Q: The target is UPF0102 protein SAMN03080601_01564, from Bacteroidia.

Target sequence: MADHNELGKLGEQKAYEYLVDKGYRIVARNWRFKHKEVDLIAYDGEILVVIEVRTRTSSKWEHPRESLTPSKIRFLVLAADEFLNRNKIDNRMRFDVVSCMPVDDDNWEIEHIEDAFTAQVE

Starting minibinder: SEEEAVEELYYIKAVARYLYGRDGRGPNPLDEEHIAKFIRYFKKALAKLGDPELIKKYEKELKILERLFRRALAQQ

Here is the predicted structure of the unmutated complex.
């Protein structure tokens, strides 16, 4: 209970390490927009990828996309577009989820869902 | 409110840029009904603006959006 915030930080660090090992170039961590944070922003080659990190504490199967409410998706789309505008980037964008679950003290199970959602008007 | 309308206009633009990018290649197939929906929602939000400078700005943005859609259709 008291370690929920610490576990989330550890999960984010594991997602960061996973993506670096996979060849992504991380360009922002905990990027602030409208009093909220985007967990990770990275390049996968020419694609700018916005990554939402989920840290799970249970082996219960849950779809990694279950944390993505319409409100969260709207926030991520707006934040990604602002990041592109501020940095004058014209690359394609993709939205990923990285789900992290500790297996034991030193081992984590990572699931990476590329292109985890799309966005709509309305 | 005018602030809510501006946020909606910004969101519609962000979604269009995400879906179609600068090269017209996005995850969703483009058709005339989809384009009409985007334009309709954009115009609906634009009609809620009162500030002449905002109206002028977003009328320009509408033209840019229409150009993006035309280019995307040509790519299909």
């Amino acid at each position: 209970m008291a370690d929920h915030n610490e576990l989330g930080k550890l999960g984010e660090q594991k997602a960061y390490e996973y993506l670096v090992d996979k060849g992504y170039r991380i360009v922002a961590r905990n990027w602030r927009f409208k009093h909220k944070e985007v967990d990770l922003i990275a390049y996968d080659g020419e694609i700018l990828v916005v990554i939402e990190v989920r840290t799970r504490t249970s082996s219960k199967w849950e779809h990694p996309r279950e944390s993505l409410t319409p409100s969260k998706i709207r926030f991520l789309v707006l934040a990604a577009d602002e990041f592109l505008n501020r940095n004058k980037i014209d690359n394609r964008m993709r939205f990923d989820v990285v789900s992290c679950m500790p297996v034991d003290d030193d081992n984590w199970e990572i699931e990476h869902i590329e292109d985890a959602f799309t966005a709509q008007v309305e | 409110s005018e602030e809510e309308a501006v946020e909606e206009l910004y969101y519609i633009k962000a979604v269009a840029r995400y879906l179609y990018g600068r090269d017209g290649r996005g995850p969703n197939p483009l058709d005339e009904e989809h384009i009409a929906k985007f334009i309709r929602y954009f115009k609906k939000a634009l009609a809620k603006l009162g500030d002449p400078e905002l109206i002028k700005k977003y009328e320009k943005e509408l033209k840019i959006l229409e150009r993006l859609f035309r280019r995307a259709l040509a790519q299909q």

A: None of these binders has been made or assayed; all structures and binding effects are predictions.

Q: What does Tyr41Phe do in the binder's second helix?

A: It is predicted to bind about as well, so the starting design stays the parent. Phenylalanine still lies against the target's Val121 and Glu122 but loses tyrosine's hydrogen bond to Glu122. A new one, from binder Lys37 to the Val121 backbone, may compensate.

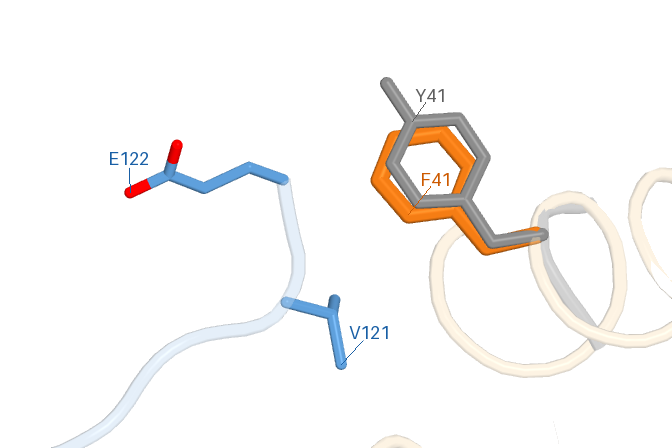
Tyr41Phe beside Val121 and Glu122, with the old side chain gray, the new one orange and target residues blue. Throughout, dashed lines are the polar contacts of just the one model drawn; some don't hold up in repeat predictions, and the text doesn't count them.

Q: What about Val15Met/Tyr18Ser, in the first helix?

A: The calculation disfavors it. In the parent, Val15 touches target residues Ala119 through Val121, while Tyr18 meets the target's Met93, Phe95, Thr118 and Ala119 and hydrogen-bonds to its Phe117 backbone. Serine probably cannot fill that space, but the variant has no reliable placement.

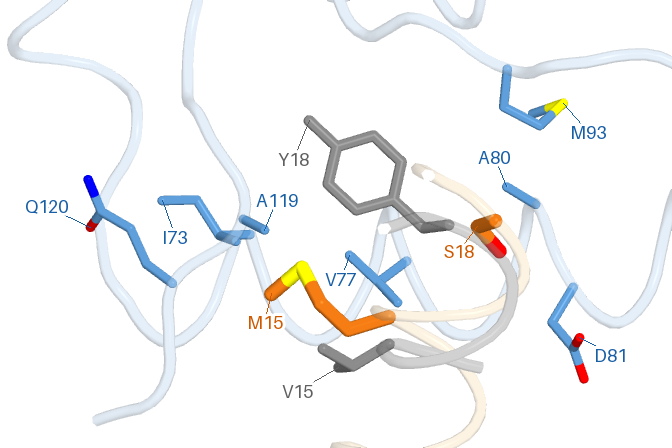
Val15Met/Tyr18Ser with target residues including Val77, Met93 and Ala119.

Q: And Tyr11Val/Val15Trp, on the same helix?

A: It is predicted to bind far worse. Binder Tyr11 rests on the target's Arg74, Val77 and Leu78 and hydrogen-bonds to its Gln120 backbone. Valine lacks that reach and tryptophan may crowd its neighbors, though the binding geometry is uncertain.

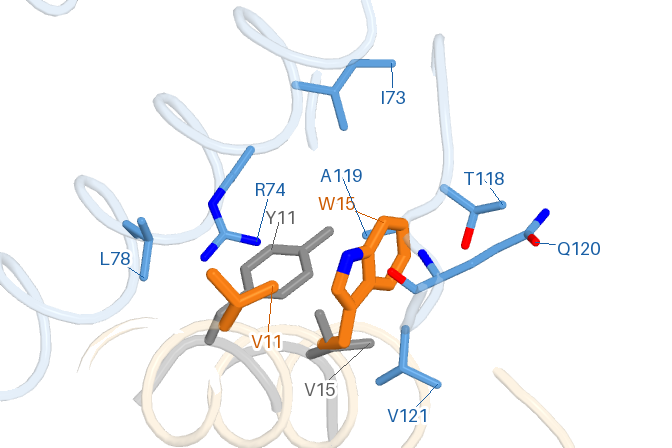
Tyr11Val/Val15Trp laid onto the parent's pose, near target Arg74, Leu78 and Val121.

Q: How does Tyr11Asp/Arg22Ser fare?

A: It is far inferior by the score, with no dependable pose. Aspartate puts a charge where the ring covers nonpolar surface, and serine shortens a loop residue that touches target Asp90. Either could contribute.

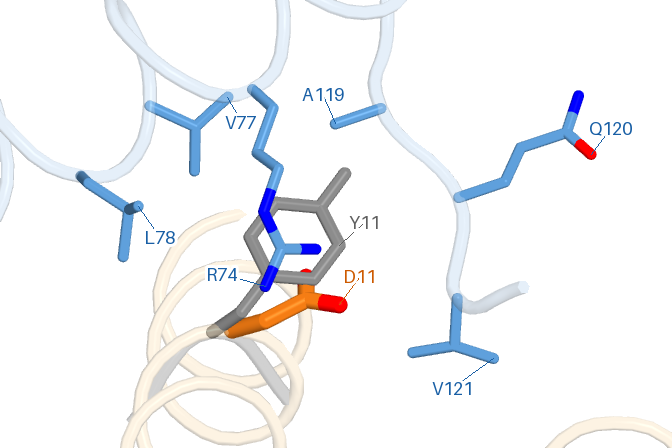
Tyr11Asp laid onto the parent's pose, near target Arg74, Val77 and Leu78.

Q: What happens with Tyr11Arg/Asp23Asn?

A: The pair is strongly disfavored by the calculation, and its placement is unresolved. The binder's loop residue Asp23 only grazes target Arg92, so the likelier cause is trading the ring for a positive charge beside target Arg74.

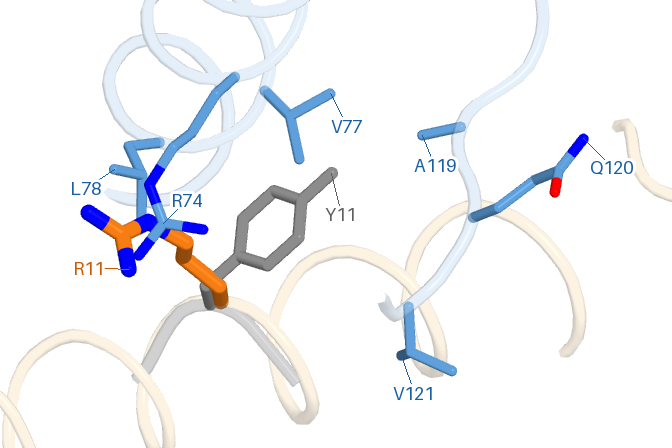
Tyr11Arg overlaid on the parent's pose, with target Arg74, Val77 and Gln120.

Q: And Tyr11Thr alone?

A: Predicted binding is far worse, with no clear pose. This isolates position 11: threonine seems too short both to cover the target helix around Val77 and to reach the Gln120 backbone.

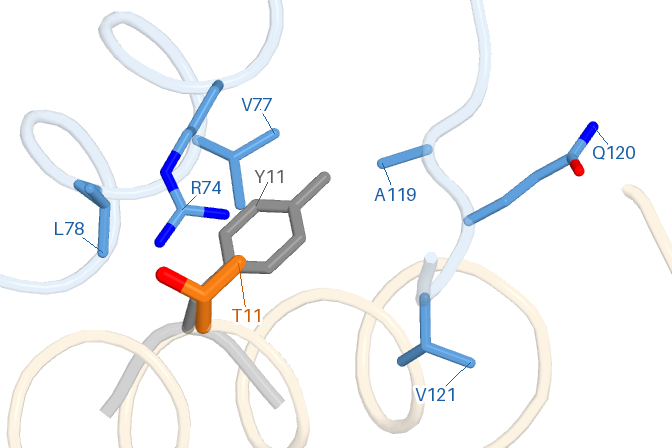
Tyr11Thr overlaid on the parent's pose, with target Val77, Leu78 and Gln120.

Q: What does Tyr41Leu do?

A: The calculation favors it, and it becomes the parent. Leucine keeps contact with target Val121 and gives up Glu122, against which binder Lys37 now settles. Since phenylalanine makes little difference, the benefit plausibly comes from leucine's shape more than from removing the hydroxyl.

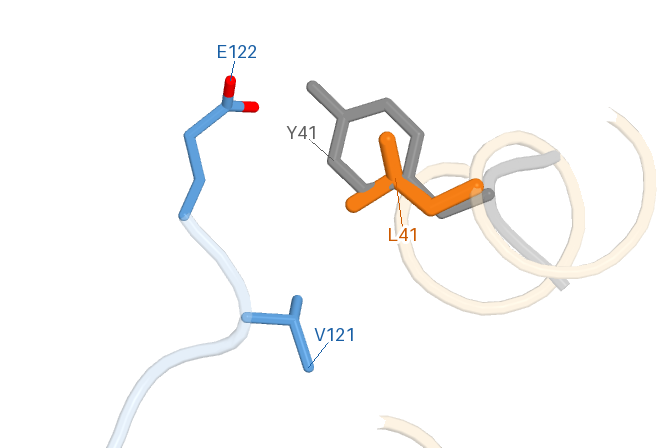
Tyr41Leu beside target Val121 and Glu122.

Q: How about Leu19Ala, in the first helix?

A: It is inferior by the score. Leucine brushes target Thr118 and Ala119, whereas alanine makes no lasting contact. Binder Arg17 gains contacts with target Leu84 and Asn85, but binder Pro27 leaves target Arg92, so leucine may help position the nearby binder loop.

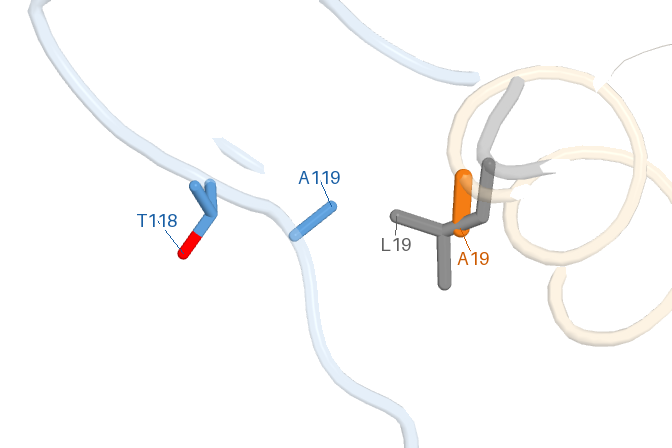
Leu19Ala beside target Thr118 and Ala119.

Q: What comes of Glu7Lys/Phe38Ile?

A: It is predicted to bind far worse and cannot be placed reliably. In the starting design, the first helix's Glu7 forms a salt bridge with target Lys34, so reversing its charge may cause repulsion. The second helix's Phe38 leans on target Val121, and replacing it could also matter.

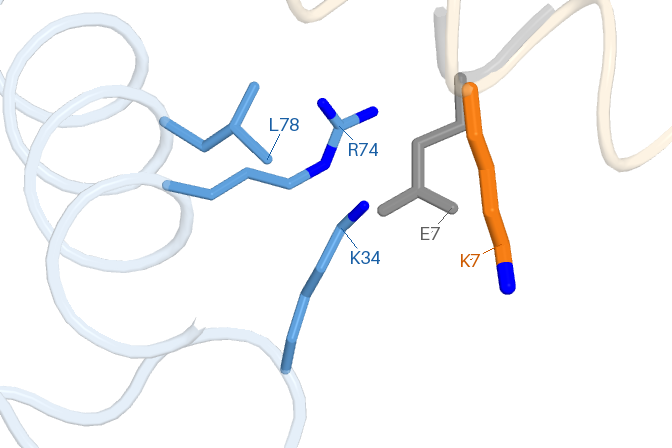
Glu7Lys laid onto the parent's pose, with target Lys34, Arg74 and Leu78.

Q: And Ala14Gly/Tyr18Arg, both in the first helix?

A: This trial is disfavored by the calculation, and the binder sits differently. Ala14 rests against target Asp81, while glycine only skims target Val77. Arg18 retains the target's Met93 and Phe95, adds Val77 and Leu84 and pairs with Asp81, but loses the Phe117 backbone bond. That loss, or glycine's tendency to loosen helices, may outweigh the new salt bridge.

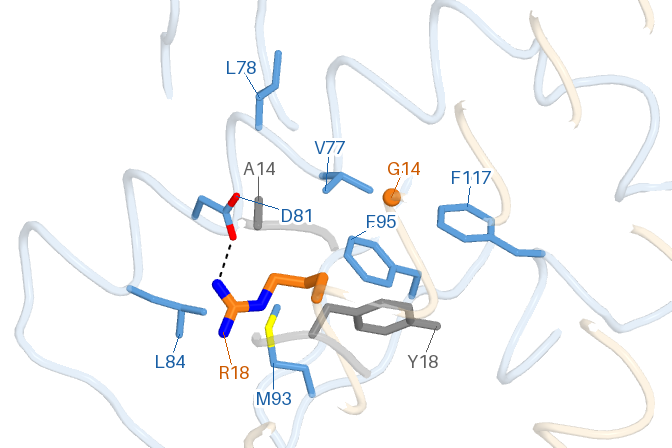
Ala14Gly/Tyr18Arg with target residues including Asp81, Met93, Phe95 and Phe117.

Q: What about Phe38Met/Ile64Lys?

A: It is superior by the score, and both changes carry forward. Like phenylalanine, methionine contacts target Val121, and binder His34 now meets target Gln120 and hydrogen-bonds to the Val121 backbone. A flexible side chain may permit that fit. Position 64, in the third helix, has no stable target contact either way, but its contribution cannot be separated.

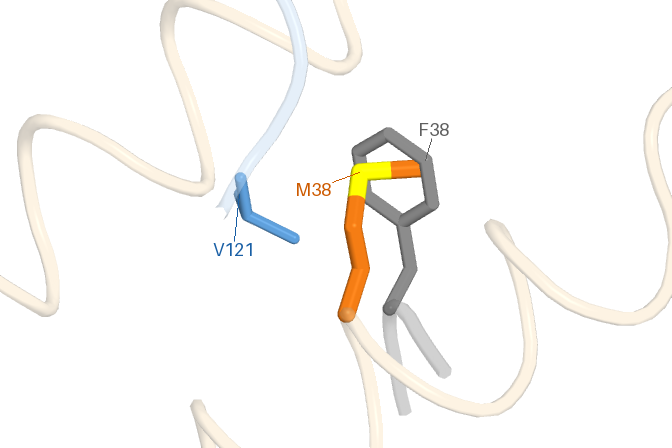
Phe38Met beside target Val121.

Q: How does Ile12Thr/Leu19Ile do, in the first helix?

A: The calculation strongly disfavors it. Thr12 touches target Val121 more fully than isoleucine does, and Ile19 keeps a glancing contact with target Ala119 while losing Thr118. These small shifts do not explain so large a drop.

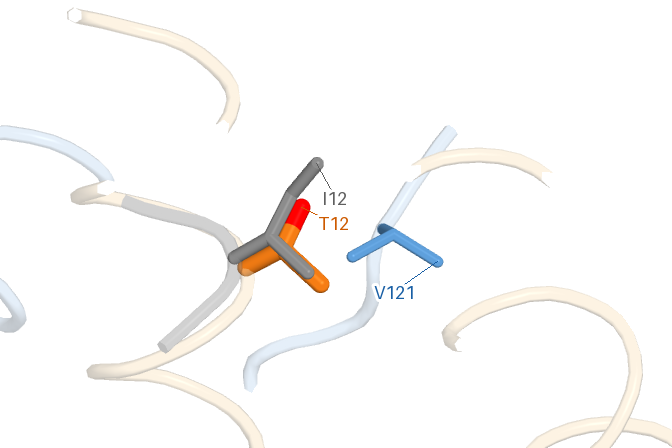
Ile12Thr beside target Val121.

Q: And Tyr11Thr/Tyr18Leu?

A: It is predicted to bind worse. Thr11 hardly reaches target Leu78 and loses tyrosine's other contacts, and binder Glu8 loses its salt bridge to target Arg74. Leu18 keeps the target's Met93 and Ala119 but trades Phe95 and Thr118 for Val77, Ala80 and Asp81, which apparently does not make up for the missing rings.

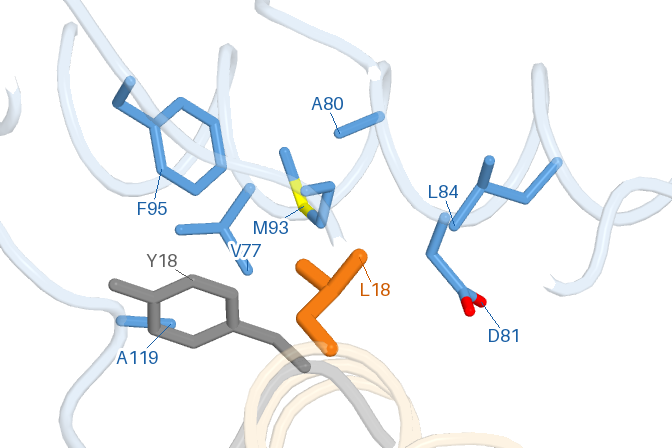
Tyr18Leu with target residues including Val77, Ala80, Met93 and Phe95.

Q: What does Tyr11Lys do?

A: It is far inferior by the score, with no trustworthy pose. Lysine is long but lacks a flat aromatic face, and its charge may be unwelcome beside target Arg74.

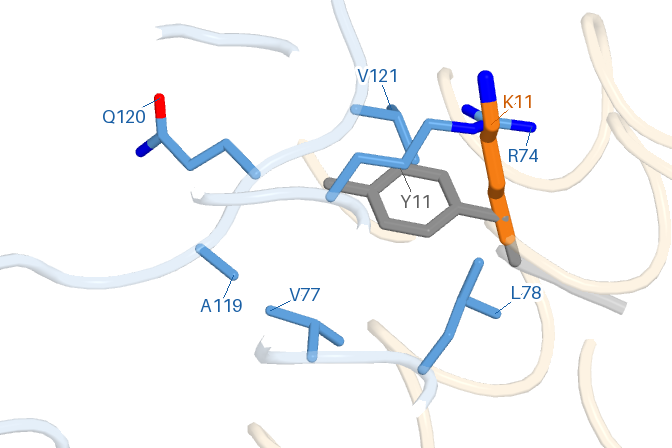
Tyr11Lys laid onto the parent's pose, near target Arg74, Val77 and Leu78.

Q: How about Tyr11Asp/Leu41Val?

A: Predicted binding is much worse, and the geometry is uncertain. Valine may reach target Val121 less well than leucine, but losing the binder's Tyr11 could be enough to account for the result.

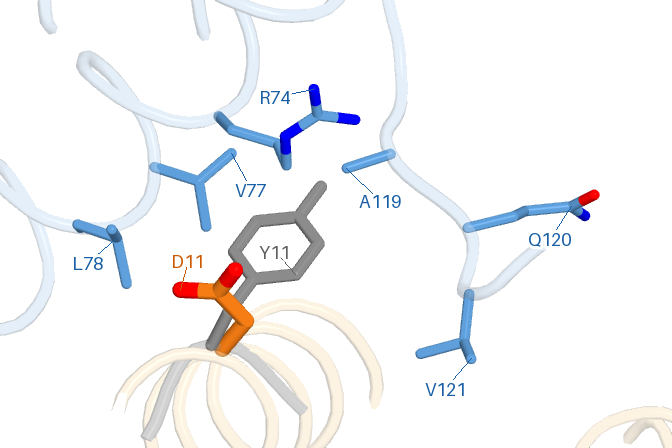
Tyr11Asp with target Arg74, Val77, Leu78 and Gln120.

Q: And Tyr11Ser/Arg22Thr?

A: It is heavily disfavored by the calculation. Ser11 hydrogen-bonds to target Arg74, and position 22 switches its hydrogen bond from target Asn85 to Asp90. Binder Lys13 and Arg17 gain salt bridges to target Asp81 and Asp90, respectively. These polar contacts seem a poor substitute for tyrosine's packing and backbone bond.

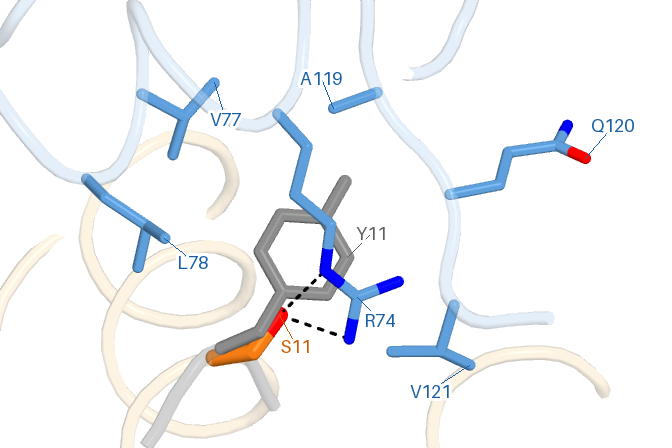
Tyr11Ser with target Arg74, Val77, Leu78 and Gln120.

Q: What happens with Tyr10Asp/Glu32Pro?

A: It is predicted to bind far better and becomes the parent. In the first helix, Tyr10 hydrogen-bonds to target Glu82, whereas aspartate merely brushes target Leu78. Binder Glu7 now pairs with target Arg74 and rests on Leu78, and binder Lys13 pairs with target Asp81, although binder Arg22 loses its bond to target Asn85. Removing the ring may let the helix settle into these salt bridges. Position 32 makes no steady target contact before or after, yet proline could stabilize the beginning of the second helix, so neither change earns sole credit.

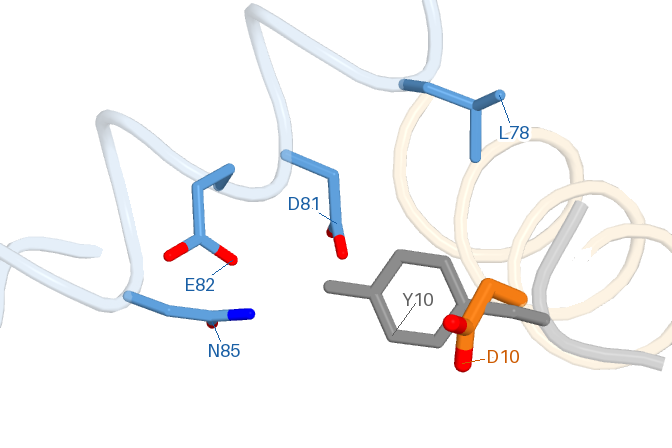
Tyr10Asp with target Leu78, Asp81, Glu82 and Asn85.

Q: And Ala14Tyr/Arg22Phe?

A: By the score it is far inferior, with no reliable placement. Ala14 fits against target Val77 and Asp81, where tyrosine probably lacks room. Phenylalanine also cannot reproduce Arg22's salt bridge to target Asp90.

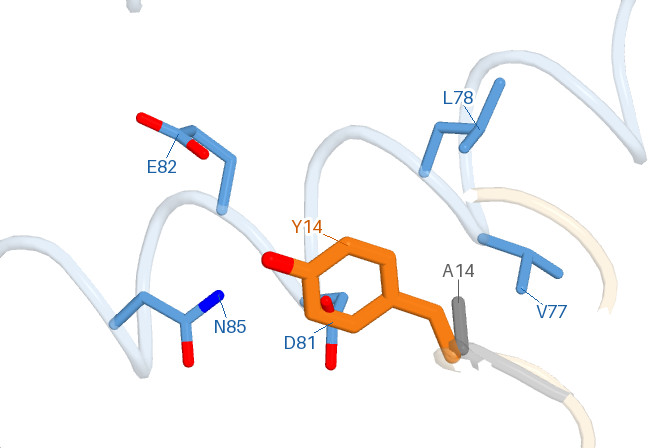
Ala14Tyr laid onto the parent's pose, near target Val77, Leu78 and Asp81.

Q: Which design is best overall?

A: The one carrying Tyr10Asp/Glu32Pro/Phe38Met/Tyr41Leu/Ile64Lys. It is predicted to bind far better than the start, with a confidently modelled interface.

Its sequence: SEEEAVEELDYIKAVARYLYGRDGRGPNPLDPEHIAKMIRLFKKALAKLGDPELIKKYEKELKKLERLFRRALAQQ

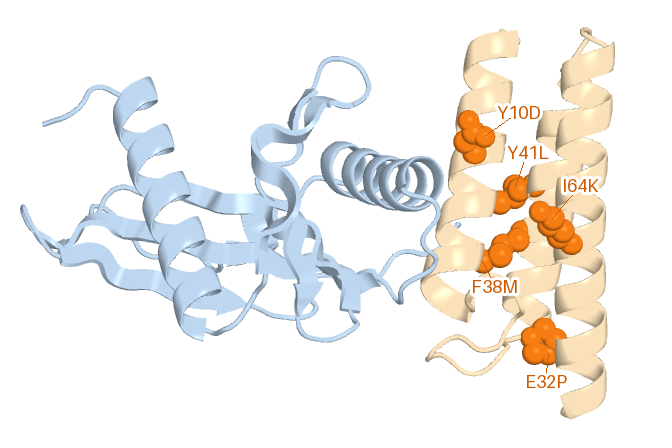
The final complex, with the target pale blue, the binder pale orange and side chains that differ from the start as orange spheres.

Q: What does this target want from a binder?

A: The predictions favor tyrosines at binder positions 11 and 18, combining nonpolar packing with hydrogen bonds to the target's backbone. Tyr11 covers target Arg74, Val77 and Leu78, and Tyr18 covers target Met93 and Phe95, though the case for Tyr18 rests on paired changes.

Around target Val121, they favor nonpolar binder side chains: Ile12, Val15, Met38 and Leu41, with leucine preferred to a ring at 41. Leu19 is worth keeping despite its light contact. Complementary charges complete the modelled interface, with binder Glu7 and Glu8 facing target Arg74, and binder Lys13, Arg17 and Arg22 facing the acidic pair of target Asp81 and Asp90.

Above all, the predictions argue against replacing Tyr11. Less certainly, because these changes come in pairs, they disfavor glycine or a large ring at 14, bulkier residues at 15, a positive charge at 7 and the loss of arginine at 22.